# Mutations at a nanobody interface with an actinomycete DUF4440 protein

Target, a DUF4440 domain-containing protein from Actinomycetes (possibly a single domain of it): MSSEVHEAASGQAEERAIRALFEATSAAWSDGDAGAFVGRYAQDATVILPGVHLRDRDGIRSAMGAAFAGPLKGSRRIHTTETVRFLGPDVAVVVTRSVTTFAGEVEPPADRWELATWTLVRRGGEWLVEAYHSSPAGLSG

Starting binder, a 114-residue nanobody: DVQLQESGGGLVQAGGSLRLSCAASGSLDIFELVGWWRQAPGKEREFVARIDRYGRTVLADSVKGRFTISIDSAENTLALQMNRLKPEDTAVYYCFAFNLLQYWGQGTQVTVSS

In the starting model, CDR3 lies against a largely nonpolar target surface comprising Leu49, Pro50, Val52, Met64, Ala67, Pro71 and Leu72. CDR1 meets target Pro50 and Phe102, while CDR2 reaches a more polar region around target Ala103, Asp111 and Arg112.

All structures and outcomes described here are computational predictions, not experimental measurements. Residues are numbered sequentially along each chain, without an antibody numbering scheme. Mutations are always in the binder, and each mutant is built from and compared with the reference, the best design so far.

## 1. Leu100→Phe

Leu100, in CDR3, rests on target Leu49 and Met64. Replacing it with phenylalanine is strongly disfavored by the calculation. The ring keeps those partners and adds target Val47, Val52, Leu54 and Ala63, while binder Arg53 loses touch with target Pro136. The wider contact does not explain the loss, though a rigid ring may fit poorly in this setting.

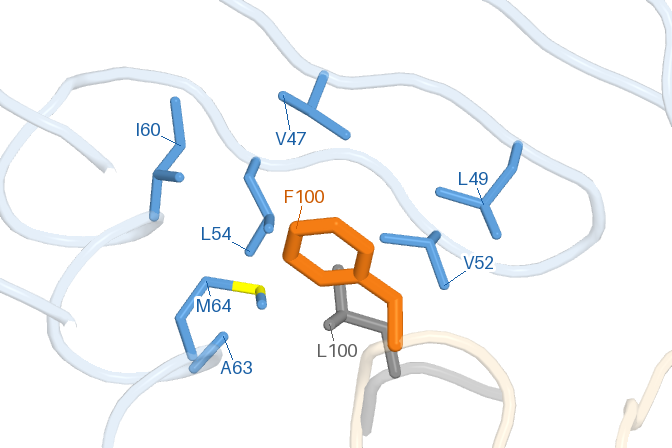
Leu100→Phe near target Leu49, Val52 and Met64, with the old side chain gray, the new one orange and target residues blue. Throughout, dashed lines are the polar contacts of just the one model drawn; only those that persist from model to model count as bonds in the text.

## 2. Asn99→Asp

Asn99, in CDR3, hydrogen-bonds to the backbone of target Pro50. With aspartate, the modelled interaction gets weaker. Asp99 touches target Val52, but the bond is gone, as is binder Arg53's contact with target Pro136. A likely cause is that a charged carboxylate cannot replace the amide as a donor to a backbone carbonyl.

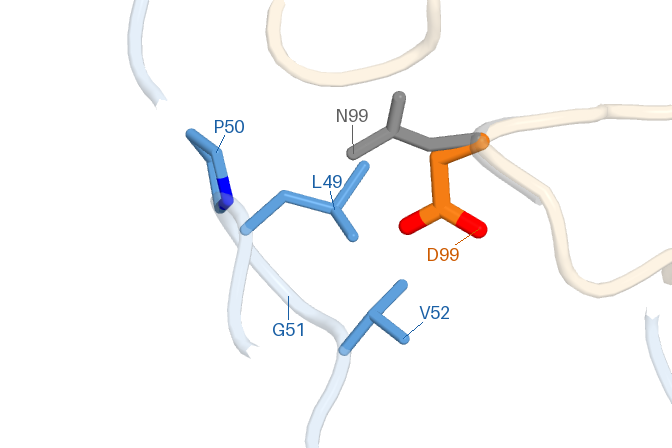
Asn99→Asp beside target Leu49, Pro50, Gly51 and Val52.

## 3. Leu100→Tyr

Tyrosine replaces the leucine that contacts target Leu49 and Met64. The modelled interaction becomes much weaker. Tyr100 touches the same target residues as Phe100 did, so the shared ring, introduced with its neighbors unchanged, is a likelier cause than the hydroxyl.

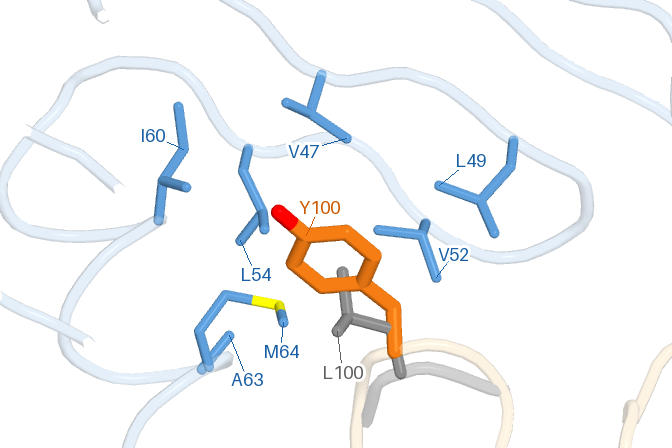
Leu100→Tyr among target Val47, Leu49, Val52, Leu54 and Met64.

## 4. Asp29→Met

Asp29, in CDR1, has no persistent contact with the target. Methionine leaves the modelled interaction essentially unchanged, and the reference is retained. Met29 finds no lasting partner either, which probably explains why exchanging charge for hydrophobicity matters so little.

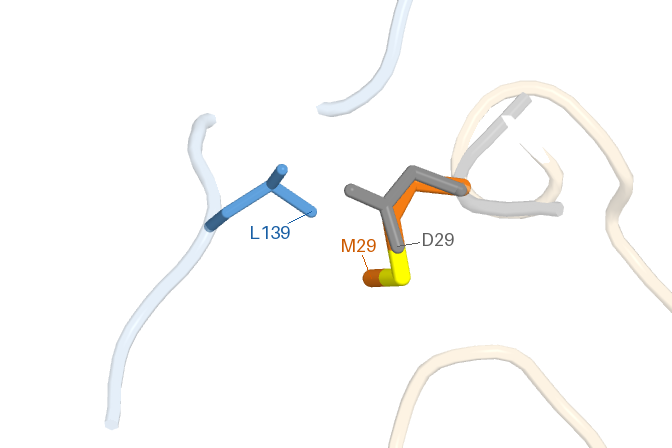
Asp29→Met, shown with target Leu139.

## 5. Phe98→Ser

Phe98, in CDR3, covers target Ala67, Pro71 and Leu72. The calculation strongly disfavors serine here. Of those target residues, Ser98 reaches only Pro71, suggesting that a small polar side chain leaves too much of this hydrophobic patch uncovered.

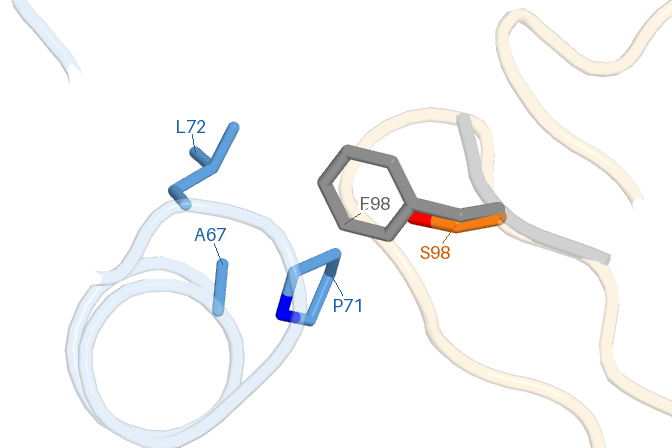
Phe98→Ser facing target Ala67, Pro71 and Leu72.

## 6. Arg50→Leu, Arg53→Phe and Asn99→Leu

In CDR2, Arg50 hydrogen-bonds to the backbone of target Ala103 and Arg53 touches target Pro136; Asn99 bonds to the backbone of target Pro50. The triple mutant is heavily disfavored by the calculation and cannot be placed reliably on the target. Leucine side chains can form neither hydrogen bond, a plausible cause, but the mutations' effects are not separable.

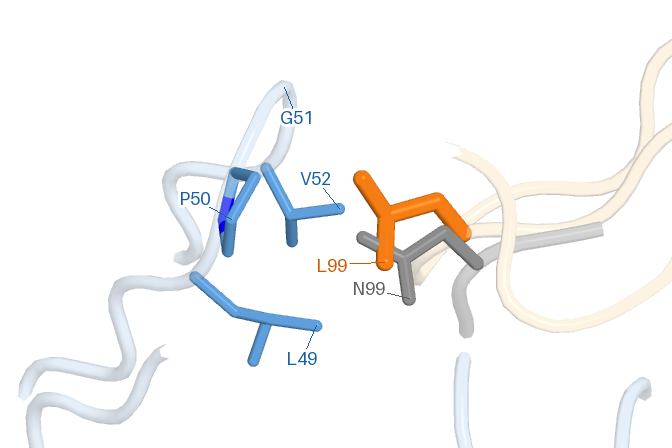
Asn99→Leu near target Pro50 and Val52, with the mutant superimposed on the earlier design's pose.

## 7. Leu100→Arg

Arginine takes the place of the leucine lying on target Leu49 and Met64. The calculation shows no clear preference, so leucine stays. Arg100 keeps both contacts and adds target Trp29, but approaches the like charge of target Arg77. Binder Asn99 gains target Val52, and binder Arg53 loses target Pro136. Arginine's flexible hydrocarbon stem may stand in for leucine, with added packing offsetting repulsion.

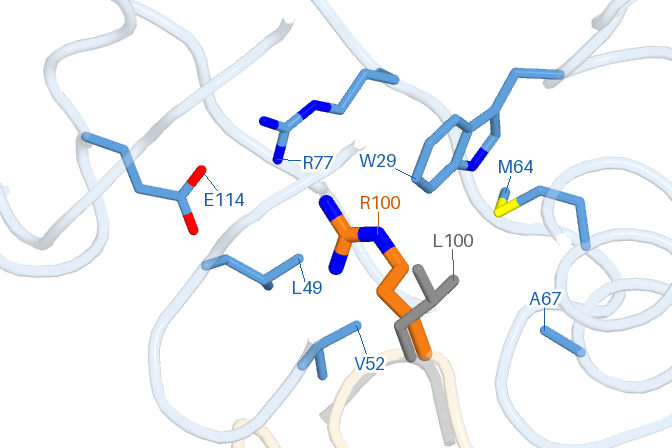
Leu100→Arg with target Trp29, Leu49, Met64 and Arg77.

## 8. Leu33→Gln, Phe98→Leu and Leu100→Glu

Leu33, in CDR1, contacts target Phe102; Phe98 covers target Ala67, Pro71 and Leu72; and Leu100 meets target Leu49 and Met64. Together the mutations make the modelled interaction far weaker, and the binding orientation becomes uncertain. Putting polar groups against nonpolar surfaces at positions 33 and 100 may be responsible, although neither change is tested alone.

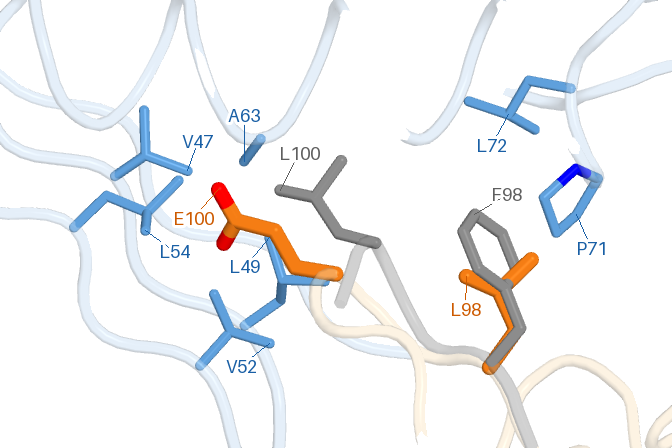
Leu100→Glu and Phe98→Leu near target Leu49, Pro71 and Leu72, overlaid on the earlier design's pose.

## 9. Ile30→Ala, Tyr54→Arg and Leu100→Arg

Ile30, in CDR1, touches target Pro50. Tyr54, in CDR2, lies against target Asp111 and Arg112 and hydrogen-bonds to the Asp111 backbone, while Leu100 contacts target Leu49 and Met64. This combination is disfavored by the calculation.

Ala30 has no lasting contact, Arg54 forms a salt bridge with target Asp111, and Arg100 meets target Trp29 and Leu49, close to Arg77. Among other shifts, binder Glu32 loses its packing on target Phe102. Because Arg100 alone makes little difference, the cost probably involves position 30, position 54 or the combination.

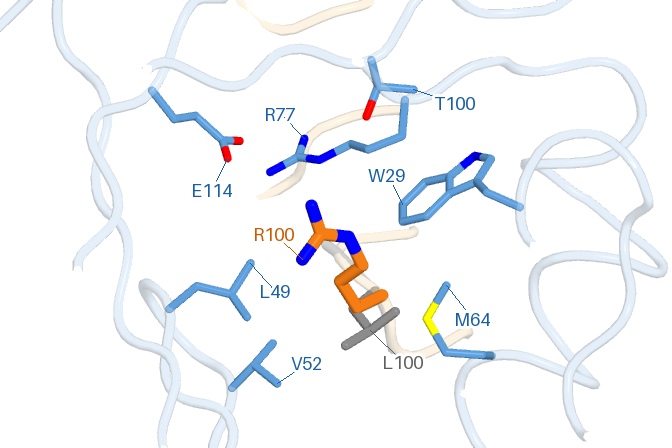
Leu100→Arg in the triple mutant, with target Trp29, Leu49 and Arg77.

## 10. Glu32→Tyr, Tyr54→Leu and Phe98→Ser

Glu32, in CDR1, touches target Phe102 near the like-charged target Glu114. Tyr54 engages target Asp111 and Arg112, and Phe98 covers the patch around target Pro71. The modelled interaction weakens sharply, and no dependable arrangement of the complex emerges. Ser98 is very costly alone and could account for this, leaving the other mutations unjudged.

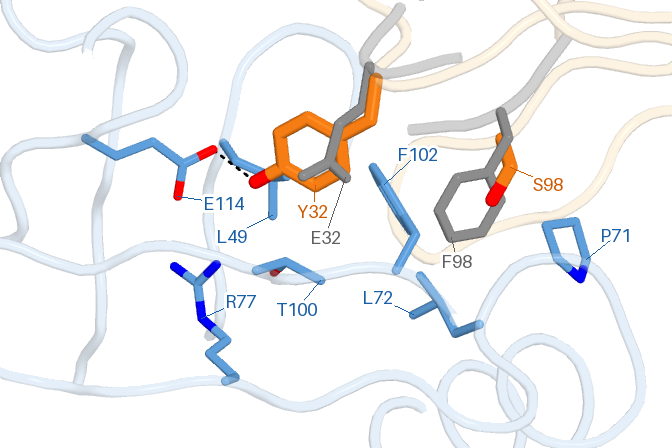
Glu32→Tyr and Phe98→Ser with target Pro71, Leu72, Phe102 and Glu114.

## 11. Arg56→His

Arg56, in CDR2, rests on target Pro109, close to the positive charge of target Arg112. With histidine the modelled interaction gets stronger, and this mutant becomes the reference. His56 retains target Pro109 and both touches and hydrogen-bonds to target Asp111, although binder Tyr54 loses its bond to that residue's backbone. The gain plausibly reflects the new bond and relief of repulsion, since histidine is mostly uncharged.

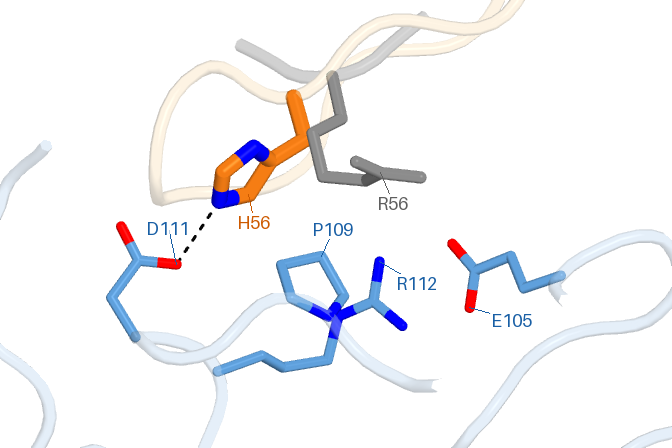
Arg56→His beside target Pro109, Asp111 and Arg112.

## 12. Val58→Tyr

Val58, in CDR2, makes no consistent contact with the target. Tyrosine is favored by the calculation and joins His56 in the reference. Tyr58 lies against target Gly104. The longer side chain apparently spans a gap to the loop, where glycine leaves the backbone accessible to a flat ring.

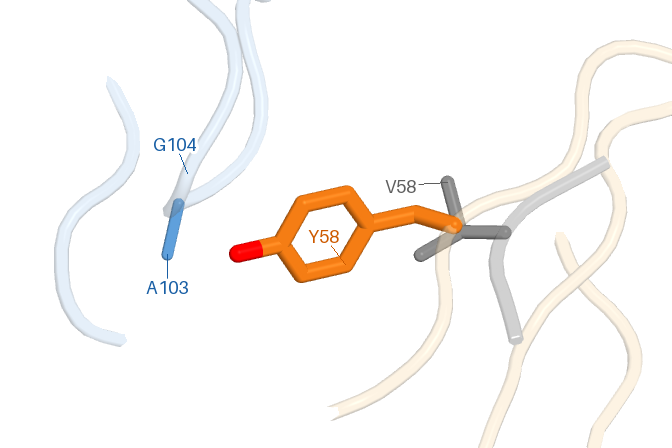
Val58→Tyr next to target Ala103 and Gly104.

## 13. Tyr54→Gly, Phe98→Leu and Gln102→Val

Tyr54 now contacts target Asp111, Arg112, Gly138, Leu139 and Ser140. Phe98 covers target Ala67, Pro71 and Leu72, and Gln102, in CDR3, touches target Pro71 and hydrogen-bonds to the backbone of target Ala66. The calculation favors the triple mutant, and all three mutations are carried forward.

Gly54 only grazes target Asp111, Leu98 keeps target Pro71 and Leu72, and Val102 sits against target Ala66 and Pro71. Binder Trp37 gains target Gly70 and binder Asn99 gains target Val52, while binder Asp52 nears the like charge of target Asp111. Smaller side chains may let the binder settle better, but no single mutation can be credited.

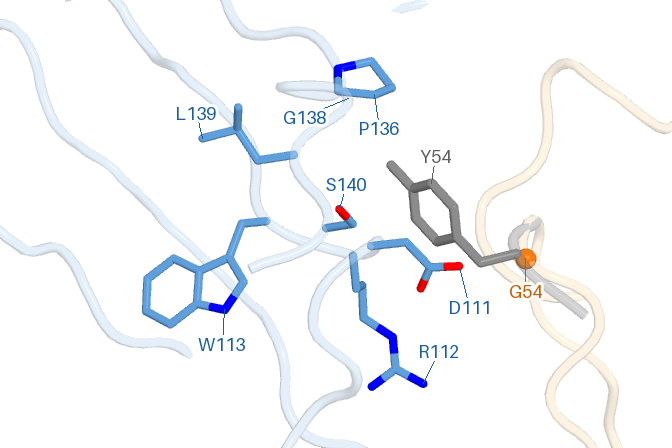
Tyr54→Gly with target Asp111, Arg112, Gly138, Leu139 and Ser140.

## 14. Phe96→Arg

Phe96, in CDR3, lies against target Pro71. Arginine makes the modelled interaction much weaker. Arg96 touches target Gly70 and Pro71, but the binder's framework residues Trp37 and Trp104 lose their respective contacts with them. The charge probably disrupts a nonpolar cluster around this loop, and new contacts from binder Leu100 and Val102 do not compensate.

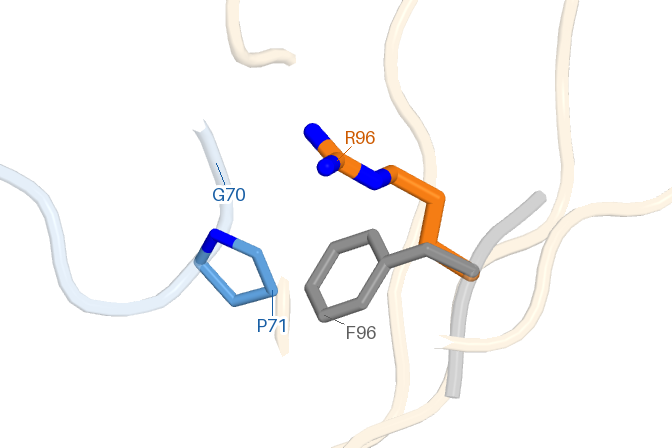
Phe96→Arg against target Gly70 and Pro71.

## 15. Asn99→Tyr, Leu100→Tyr and Leu101→Met

Asn99 bonds to the target Pro50 backbone and, like its CDR3 neighbor Leu101, touches target Val52. Leu100 now meets target Trp29, Leu49 and Met64. The modelled interaction is about as strong as before, so the reference stands.

Tyr99 trades the backbone bond for one to target Glu114 and lies on target Leu49 and Pro50. Tyr100 adds target Val47, and Met101 adds target Leu54. Unlike in mutant 3, Tyr100 reaches target Trp29 and avoids Val52, Leu54 and Ala63, suggesting that the cost of a ring depends on its surroundings.

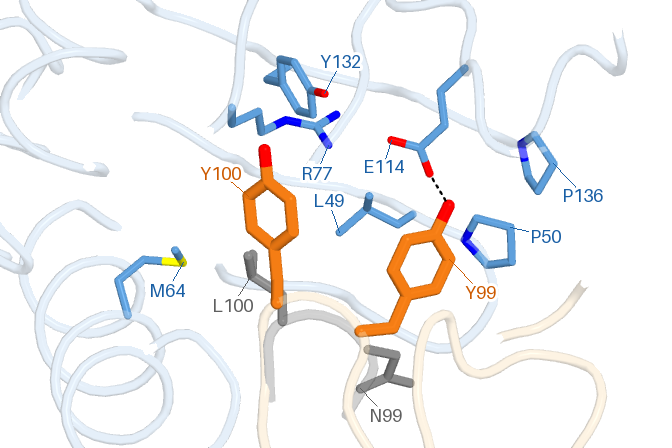
Leu100→Tyr and Asn99→Tyr with target Leu49, Pro50, Met64 and Glu114.

## 16. Leu101→Tyr

Leu101 contacts target Val52. Tyrosine is neither clearly favored nor disfavored by the calculation, and leucine is kept. Tyr101 adds packing on target Leu54 and a hydrogen bond to the backbone of target His53. The contacts do not explain why these additions bring no net gain.

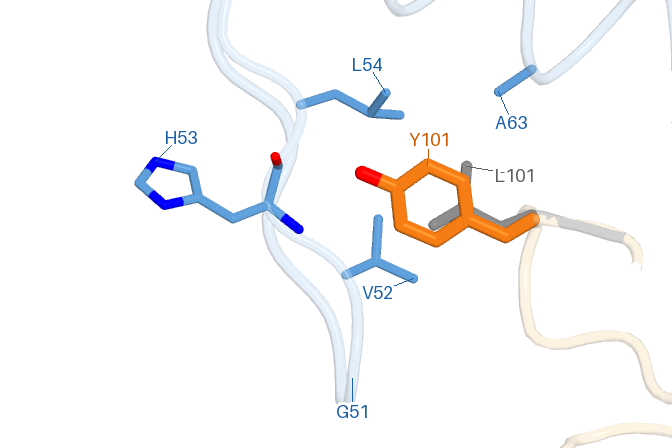
Leu101→Tyr beside target Val52, His53 and Leu54.

## The final design and the target's preferences

The best design is mutant 13, which carries Tyr54→Gly, Arg56→His, Val58→Tyr, Phe98→Leu and Gln102→Val. Its interface is modelled with confidence, and its predicted binding is much stronger than that of the starting nanobody.

Final sequence: DVQLQESGGGLVQAGGSLRLSCAASGSLDIFELVGWWRQAPGKEREFVARIDRGGHTYLADSVKGRFTISIDSAENTLALQMNRLKPEDTAVYYCFALNLLVYWGQGTQVTVSS

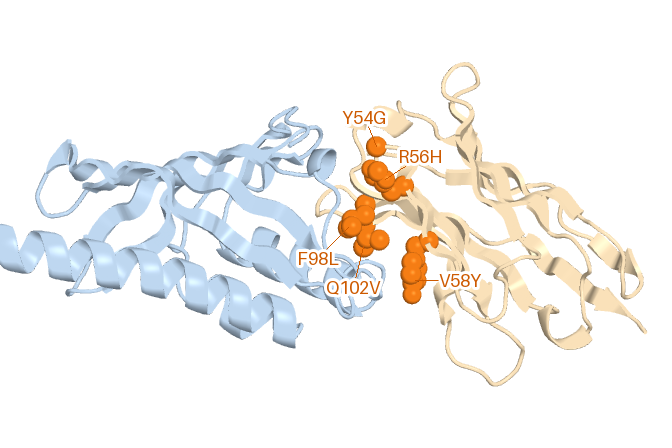
The final complex, with the target pale blue, the binder pale orange and side chains that differ from the start shown as orange spheres.

The predictions favor nonpolar cover for the target surface from Ala66 to Leu72, supplied by binder Phe96, Leu98, Val102, Trp37 and Trp104. Position 98 appears to need hydrophobic bulk but not necessarily a ring. They also favor a hydrogen-bond donor at binder position 99, facing target Pro50, and leucine or a flexible arginine at position 100, against target Leu49 and Met64. Position 101 accepts leucine or tyrosine.

In CDR2, the calculation prefers histidine at position 56 beside target Asp111 and tyrosine at position 58 against target Gly104. Binder Arg50's bond to target Ala103, Asp52's salt bridge with target Arg112 and Leu33's packing on target Phe102 are present in both the starting and final models, though none is tested alone.

The predictions argue against arginine at binder position 96, serine at 98, aspartate at 99 and an aromatic ring introduced by itself at 100. Additional contacts alone do not reliably strengthen the modelled interaction.